# Designing a minibinder for DinB

The target is the damage-inducible protein DinB from an Acidobacteriota bacterium.

Target sequence: MRIAESLIAELEREGKSTERILERVPQDNVDWRPHAKSRTIGELAWHLATLPRMGVVGLREGKRETSGARPPQRAGSDFVGTFRQSLEELKTELNATSDEVLLNEKFSFVRNGEPVLSFPKLGLIRTVILNHSIHHRGQLSVYLRLLDVPVPVVYGSTADEDAFERR

Starting binder sequence: SSDLELIEKVPNPKPEDVMAVLLEFKDDDDEFIMDVLEVYGLTKEEVREAVEELYKDKDNEEEMKEAIEYFMKMVELADKRKAARAAS

Modelled complex:
């Protein structure tokens, strides 16, 4: 079994739950935030929806030039559509990626053409993409609870949804 | 969770280049930021000077001050985490 096949299976399973959470984001309340120091729900949802794109660039390019500027945090509005597209692009790129590439090729943040920070491409996918997506999905489920939006099943039943009755 | 073991240190990067990378993760992943700061061993003074250098041609003093405050706090937290491990 190729490593990429295992990653694609995990991305597909986790992606279903991420999509269900994103579907619940109230479009008429995207500027709400739980605290002045927190992202808005729209900013968090957009970040979550676009994370797979960093994986695509990382696999394809092996590097990313840093601007030295903080990226804009302005939210897009089509969270579900963007996530579906981003995820499909990442799965396509992974499917073309060998075990040797994932294990032995590096992803680097670069500045002015010089590497600053490097780690294996596998680490990019596992840690920066998968683990961060799961973390932000968890944050977003708390946002939904605070807004009294029903929280869908992710791994097990919630106060709003029974995992065994919900397919 | 800590990703220190995945990070490969590049020899002798300029501190402002490290901070340019970390600025993209400001408010997004405090643990990753602390991990990188610990790997490179940057002090609060080095972080302040590096952020000042990063912003020197940008006309946004308020953003610079906020970033300095944030990253100096990250250095403090990384140092406390490291000291706690050494004491246990």
């Amino acid at each position: 079994m190729r490593i990429a096949e295992s990653l694609i299976a995990e991305l597909e399973r986790e992606g279903k739950s991420t999509e269900r959470i994103l579907e619940r984001v109230p479009q008429d309340n995207v500027d709400w935030r739980p605290h002045a120091k927190s992202r808005t729900i729209g900013e968090l949802a957009w970040h979550l929806a676009t994370l797979p794109r960093m994986g695509v660039v990382g696999l394809r390019e092996g590097k990313r030039e840093t601007s030295g500027a903080r990226p804009p945090q302005r939210a897009g509005s089509d969270f579900v559509g963007t996530f579906r597209q981003s995820l499909e692009e990442l799965k396509t790129e992974l499917n073309a990626t060998s075990d040797e590439v994932l294990l032995n090729e590096k992803f680097s943040f670069v500045r002015n053409g010089e590497p600053v920070l490097s780690f294996p491409k596998l680490g990019l996918i596992r840690t920066v993409i998968l683990n961060h997506s799961i973390h932000h999905r968890g944050q977003l489920s708390v946002y939904l609870r605070l807004l009294d939006v029903p929280v869908p099943v992710v791994y097990g039943s919630t106060a709003d949804e029974d995992a065994f009755e919900r397919r | 969770s800590s990703d220190l073991e995945l990070i490969e240190k590049v020899p002798n990067p300029k501190p402002e280049d490290v901070m340019a990378v970390l600025l993209e993760f400001k408010d997004d992943d405090d643990e990753f930021i602390m991990d990188v700061l610990e790997v490179y061993g940057l002090t609060k003074e080095e972080v302040r000077e590096a952020v000042e250098e990063l912003y020197k041609d940008k006309d946004n003093e308020e953003e610079m001050k906020e970033a300095i405050e944030y990253f100096m706090k990250m250095v403090e937290l990384a140092d406390k985490r490291k000291a706690a491990r050494a004491a246990s």

Every structure and binding outcome here is a computer prediction, not a laboratory measurement.

## The first helix and the loop after it

Trial 1. Suppose the starting binder, our incumbent, acquires methionine in place of Glu24, leucine in place of Phe25 and alanine in place of Leu54. Which way would binding move?

Result: Sharply downward, most likely. The variant has no reliably modelled position on the target. In the incumbent, Glu24 forms a salt bridge with target Arg64, Phe25 rests on target Phe109, and Leu54 touches target Gly68. No single substitution can be blamed.

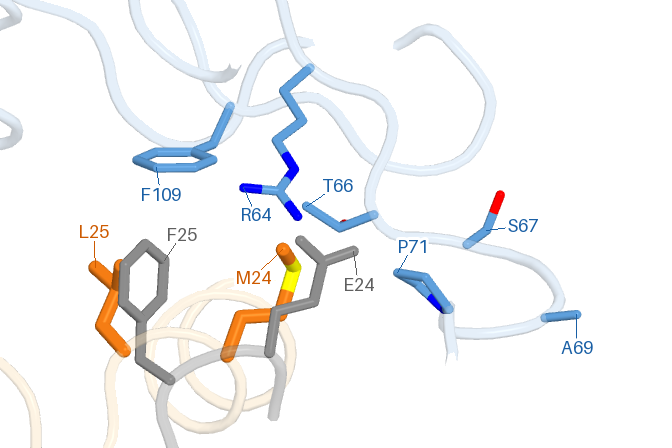
Methionine in place of Glu24 and leucine in place of Phe25 near target Arg64, Thr66 and Phe109, with old side chains gray, new ones orange and target residues blue. Throughout, dashed lines are the polar contacts of just the one model drawn; some don't hold up in repeat predictions, and the text doesn't count them.

Trial 2. Is a variant with phenylalanine in place of Lys26 worse at binding than the incumbent?

Result: No, it is predicted to be better, and it becomes the incumbent. The binder's loop lysine held a positive charge close to target Arg70, whereas phenylalanine packs against that arginine. Relief of repulsion is a plausible reason for the gain.

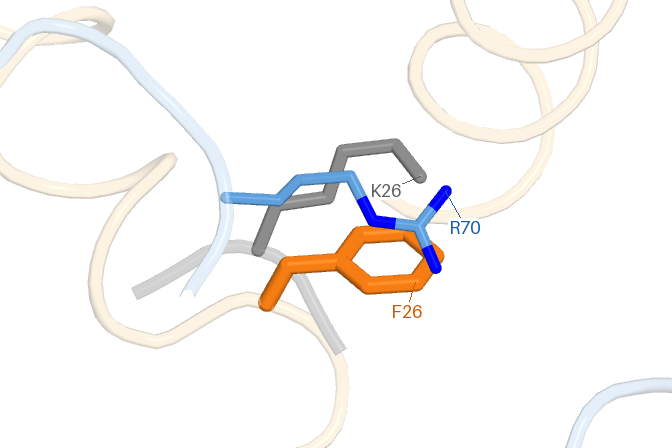
Phenylalanine in place of Lys26, beside target Arg70.

Trial 3. Does methionine in place of Asp29 strengthen or weaken the complex?

Result: It is expected to do neither, so the incumbent stays. In this binder loop, aspartate touches target His132, and methionine also reaches target His135. Losses elsewhere, including the salt bridge from binder Glu24 to target Arg64, may offset the extra packing.

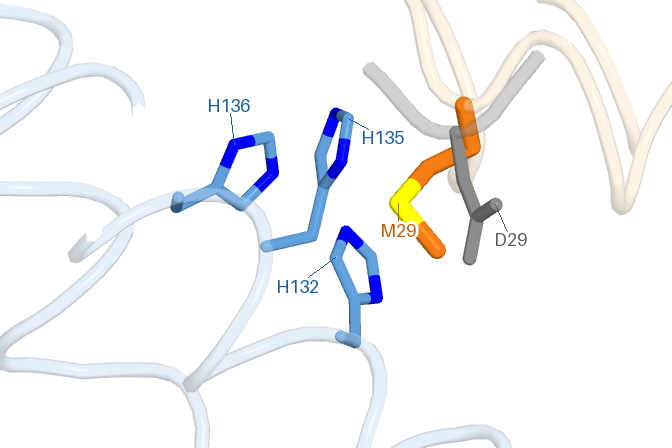
Methionine in place of Asp29, with target His132, His135 and His136.

## The N-terminal loop and the central contacts

Trial 4. Will the target be bound less tightly with phenylalanine in place of Leu6, phenylalanine in place of Leu23 and proline in place of Tyr40?

Result: Yes, far less tightly by prediction. Binder Phe6 finds target Gly123 and Arg126, but Phe23 only grazes target Ala69 and Arg70, where leucine had packed. Pro40 loses tyrosine's hydrogen bond to the backbone of target Val116 and could also distort the binder's second helix. Their separate costs are unknown.

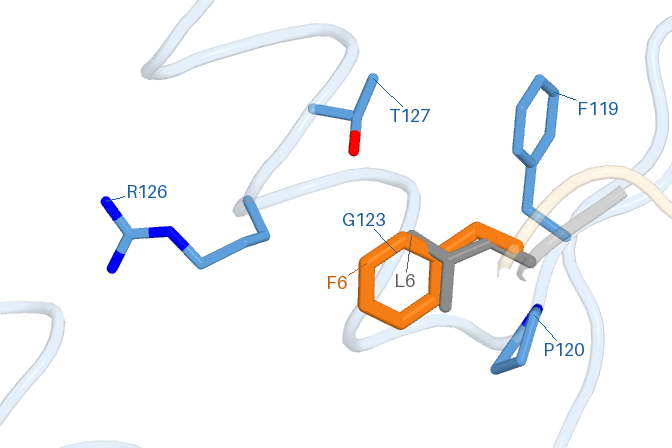
Phenylalanine in place of Leu6, near target Gly123, Arg126 and Thr127.

Trial 5. Could lysine in place of Leu4, leucine in place of Phe26 and lysine in place of Glu52 weaken the interaction?

Result: Unlikely; predicted binding stays similar, and the incumbent remains. Binder positions 4 and 52 make no lasting target contact before or after. Leu26 only brushes target Arg70, which suggests that removing the lysine mattered more than adding a ring.

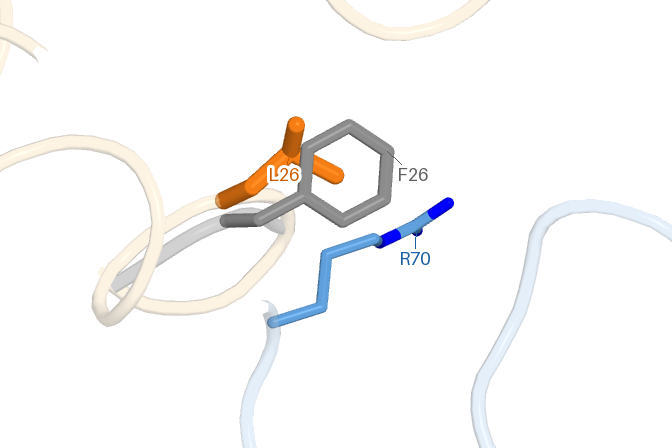
Leucine in place of Phe26, beside target Arg70.

Trial 6. If the incumbent acquires serine in place of Asp28, which way would binding move?

Result: Probably nowhere, so the aspartate is kept. It forms a salt bridge with target Arg39 and hydrogen bonds to target His47, His132 and His136, while serine offers just a backbone hydrogen bond to target His135. A new salt bridge from binder Glu63 to target Arg70 may compensate. Even a rich polar network can be dispensable.

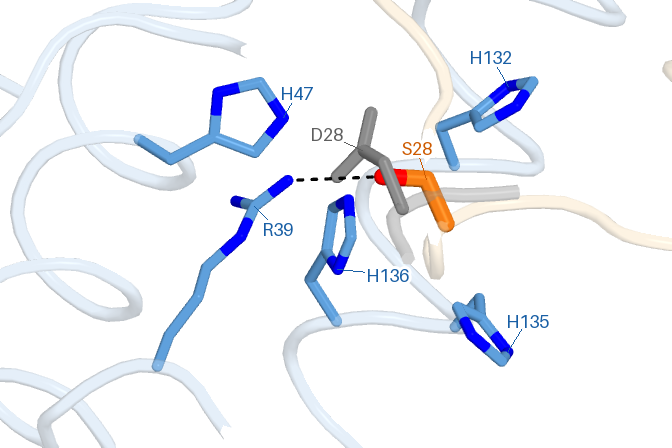
Serine in place of Asp28, among target Arg39, His47, His132, His135 and His136.

Trial 7. Is a variant with isoleucine in place of Glu8, glutamate in place of Asp17 and aspartate in place of Tyr40 worse at binding?

Result: Yes, it is predicted to be worse. Binder Ile8 gives up a salt bridge with target Lys106 but adds packing on target Phe119 and Pro120. Glu17, in the first helix, lacks aspartate's salt bridge with target Arg111, and Asp40 loses the hydrogen bond to target Val116. Any of these losses might contribute.

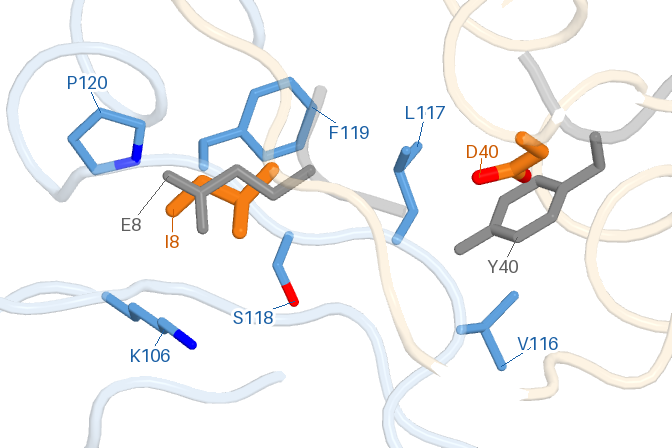
Isoleucine in place of Glu8 and aspartate in place of Tyr40, along target Lys106 and Val116 through Pro120.

Trial 8. Does isoleucine in place of Glu8, on its own, strengthen or weaken the complex?

Result: It should strengthen it, and this variant becomes the incumbent. The binder's loop keeps its backbone hydrogen bond with Ser118 in a target strand, while isoleucine extends the packing to target Phe119 and Pro120. Covering this nonpolar patch seems worth more than the salt bridge with target Lys106. The previous setback therefore probably came from position 17, position 40 or both.

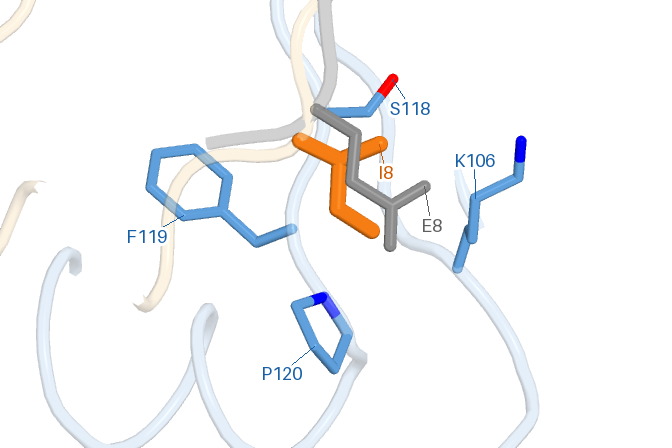
Isoleucine in place of Glu8, with target Lys106, Ser118, Phe119 and Pro120.

## The end of the first helix and the flanking loops

Trial 9. Will the target be bound less tightly with tyrosine in place of Phe25?

Result: No, about equally tightly in the prediction, so phenylalanine stays. Both rings lie against target Met54, Arg64, Thr66 and Phe109. Tyrosine adds hydrogen bonds to target Arg64 and the backbone of target Glu65, but these may only repay the cost of taking its hydroxyl out of water.

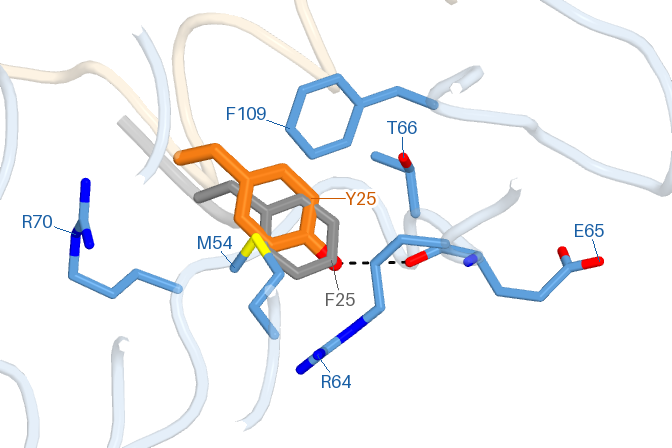
Tyrosine in place of Phe25, among target Met54, Arg64, Glu65, Thr66 and Phe109.

Trial 10. Could threonine in place of Glu24 weaken the interaction?

Result: Yes, it likely weakens it. From the binder's first helix, glutamate reaches a target loop, packing on Thr66 and hydrogen bonding to Ser67 and the backbone of Ser67 and Gly68. Threonine hardly meets this loop, presumably because it is too short.

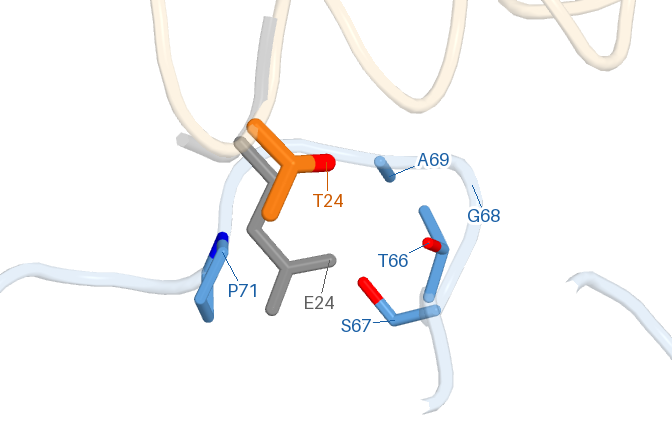
Threonine in place of Glu24, facing target Thr66, Ser67, Gly68 and Ala69.

Trial 11. Suppose the incumbent acquires phenylalanine in place of Asp3, proline in place of Asp27 and methionine in place of Asp29. Which way would binding move?

Result: Upward, most likely, and the new incumbent carries all three substitutions. Binder Phe3 packs on target Thr127 and Asn131, replacing a hydrogen bond to the latter. Pro27 trades salt bridges with target Arg39 and Arg70 for packing on target Arg39, His47 and Pro72. Met29 lies on target His132 and His135 without aspartate's hydrogen bond.

Nonpolar packing may suit these sites better than charge, though the credit belongs to the group. Met29 alone made no clear difference in an earlier incumbent.

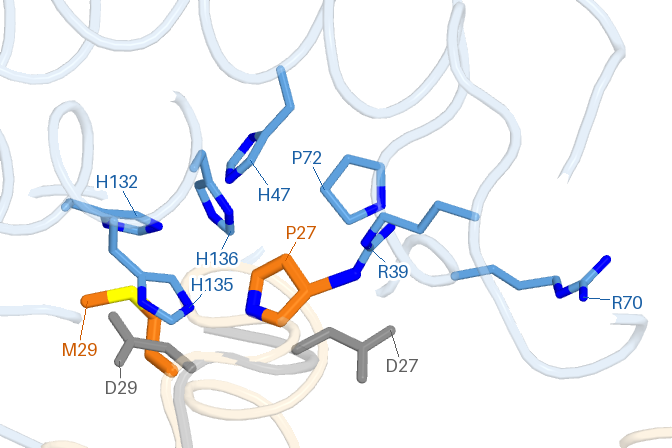
Proline in place of Asp27 and methionine in place of Asp29, with target Arg39, His47, Pro72, His132 and His135.

Trial 12. Is a variant with isoleucine in place of Phe25 worse at binding?

Result: Yes, the prediction is worse. Isoleucine holds none of the ring's contacts with target Met54, Arg64, Thr66 and Phe109. Since tyrosine was tolerated, this site appears to need the reach and flat face of an aromatic ring, beyond mere hydrophobicity.

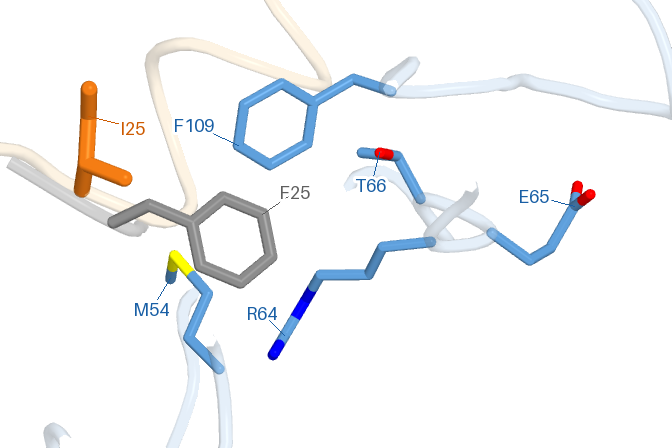
Isoleucine in place of Phe25, near target Met54, Arg64, Thr66 and Phe109.

## Along the target's helix and strands

Trial 13. Does tryptophan in place of Phe3 strengthen or weaken the complex?

Result: It is predicted to weaken it. Both rings touch Thr127 and Asn131 on a target helix, so their own contacts do not explain the drop. Binder Phe32 loses its contact with target Thr127, hinting that the larger ring disturbs nearby packing.

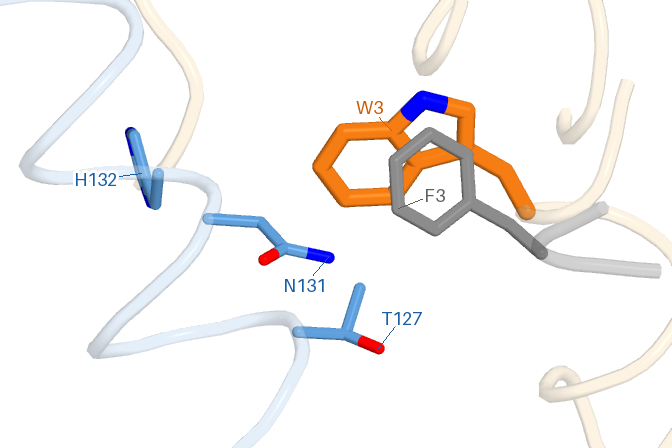
Tryptophan in place of Phe3, with target Thr127, Asn131 and His132.

Trial 14. Will the target be bound less tightly with valine in place of Pro13?

Result: No, it should be bound about as tightly, and proline is retained. Valine in this binder loop packs on target Val116, which proline only skims. However, binder Val18 loses its contact with that same residue, so the changes may cancel.

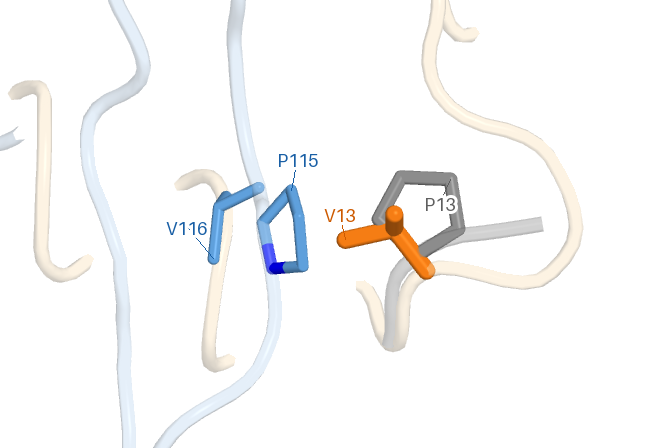
Valine in place of Pro13, beside target Pro115 and Val116.

Trial 15. Could tyrosine in place of Phe25, glutamate in place of Val36 and isoleucine in place of Tyr40 weaken the interaction?

Result: Yes, it likely weakens it greatly, and no dependable bound arrangement emerges. Tyr25 was tolerated earlier, so suspicion falls on the binder's second helix. Glu36 brings a charge where valine packed on target Leu117, and Ile40 has no hydroxyl to offer the backbone of target Val116.

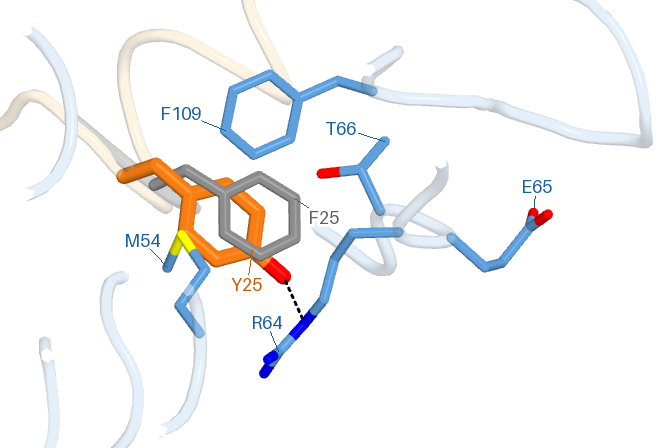
Tyrosine in place of Phe25, with target Met54, Arg64, Thr66 and Phe109.

Trial 16. If the incumbent acquires phenylalanine in place of Ile7, aspartate in place of Pro27 and aspartate in place of Met29, which way would binding move?

Result: Downward, most likely. Binder Phe7 adds target Leu117 to the existing contact with target Phe119. Asp27 regains salt bridges with target Arg39 and Arg70 but gives up proline's packing, and Asp29 no longer reaches target His135. This fits a preference for nonpolar residues at 27 and 29, although Phe7 could share the blame.

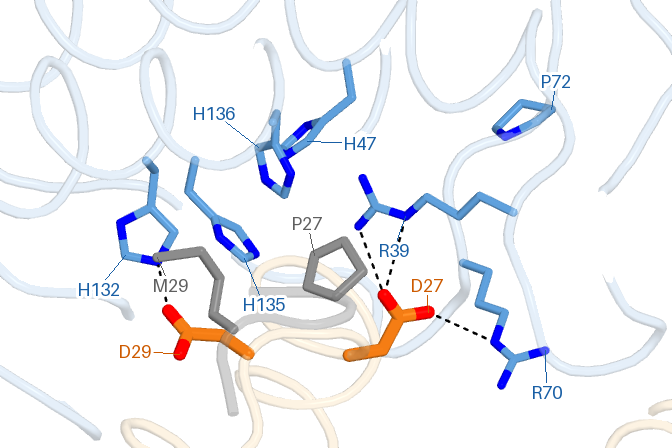
Aspartate in place of both Pro27 and Met29, with target Arg39, His47, Arg70, Pro72, His132 and His135.

## What DinB wants from a binder

The best design comes from trial 11 and carries Phe3, Ile8, Phe26, Pro27 and Met29. It is predicted to bind far better than the starting design, with a confidently modelled interface.

Final binder sequence: SSFLELIIKVPNPKPEDVMAVLLEFFPDMDEFIMDVLEVYGLTKEEVREAVEELYKDKDNEEEMKEAIEYFMKMVELADKRKAARAAS

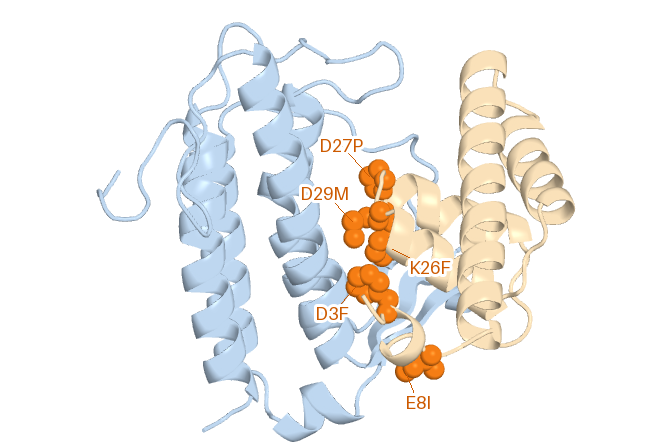
The whole final complex, with the target pale blue, the binder pale orange and side chains that differ from the start as orange spheres.

Along the target's strands, the predictions favor a nonpolar residue at binder position 8, covering target Phe119 and Pro120 while its backbone pairs with target Ser118. They also favor keeping binder Asp17 by target Arg111, Val36 on target Leu117 and Tyr40 at target Val116, though none of those three was changed alone.

At the end of the binder's first helix, they favor a long polar side chain at 24 for the target's Ser67 loop and an aromatic ring at 25. Position 26 does better without a positive charge, and in the final model its phenylalanine sits against target Phe109, Val128 and His132. Binder Phe3, Pro27 and Met29 are favored as a set, packing on target Thr127, Asn131, His47, His132 and His135, while binder position 28 accepts aspartate or serine.

The predictions argue against lysine at 26, threonine at 24, isoleucine at 25 and tryptophan at 3. They also caution against assuming that an extra hydrogen bond or salt bridge will beat well-fitted packing.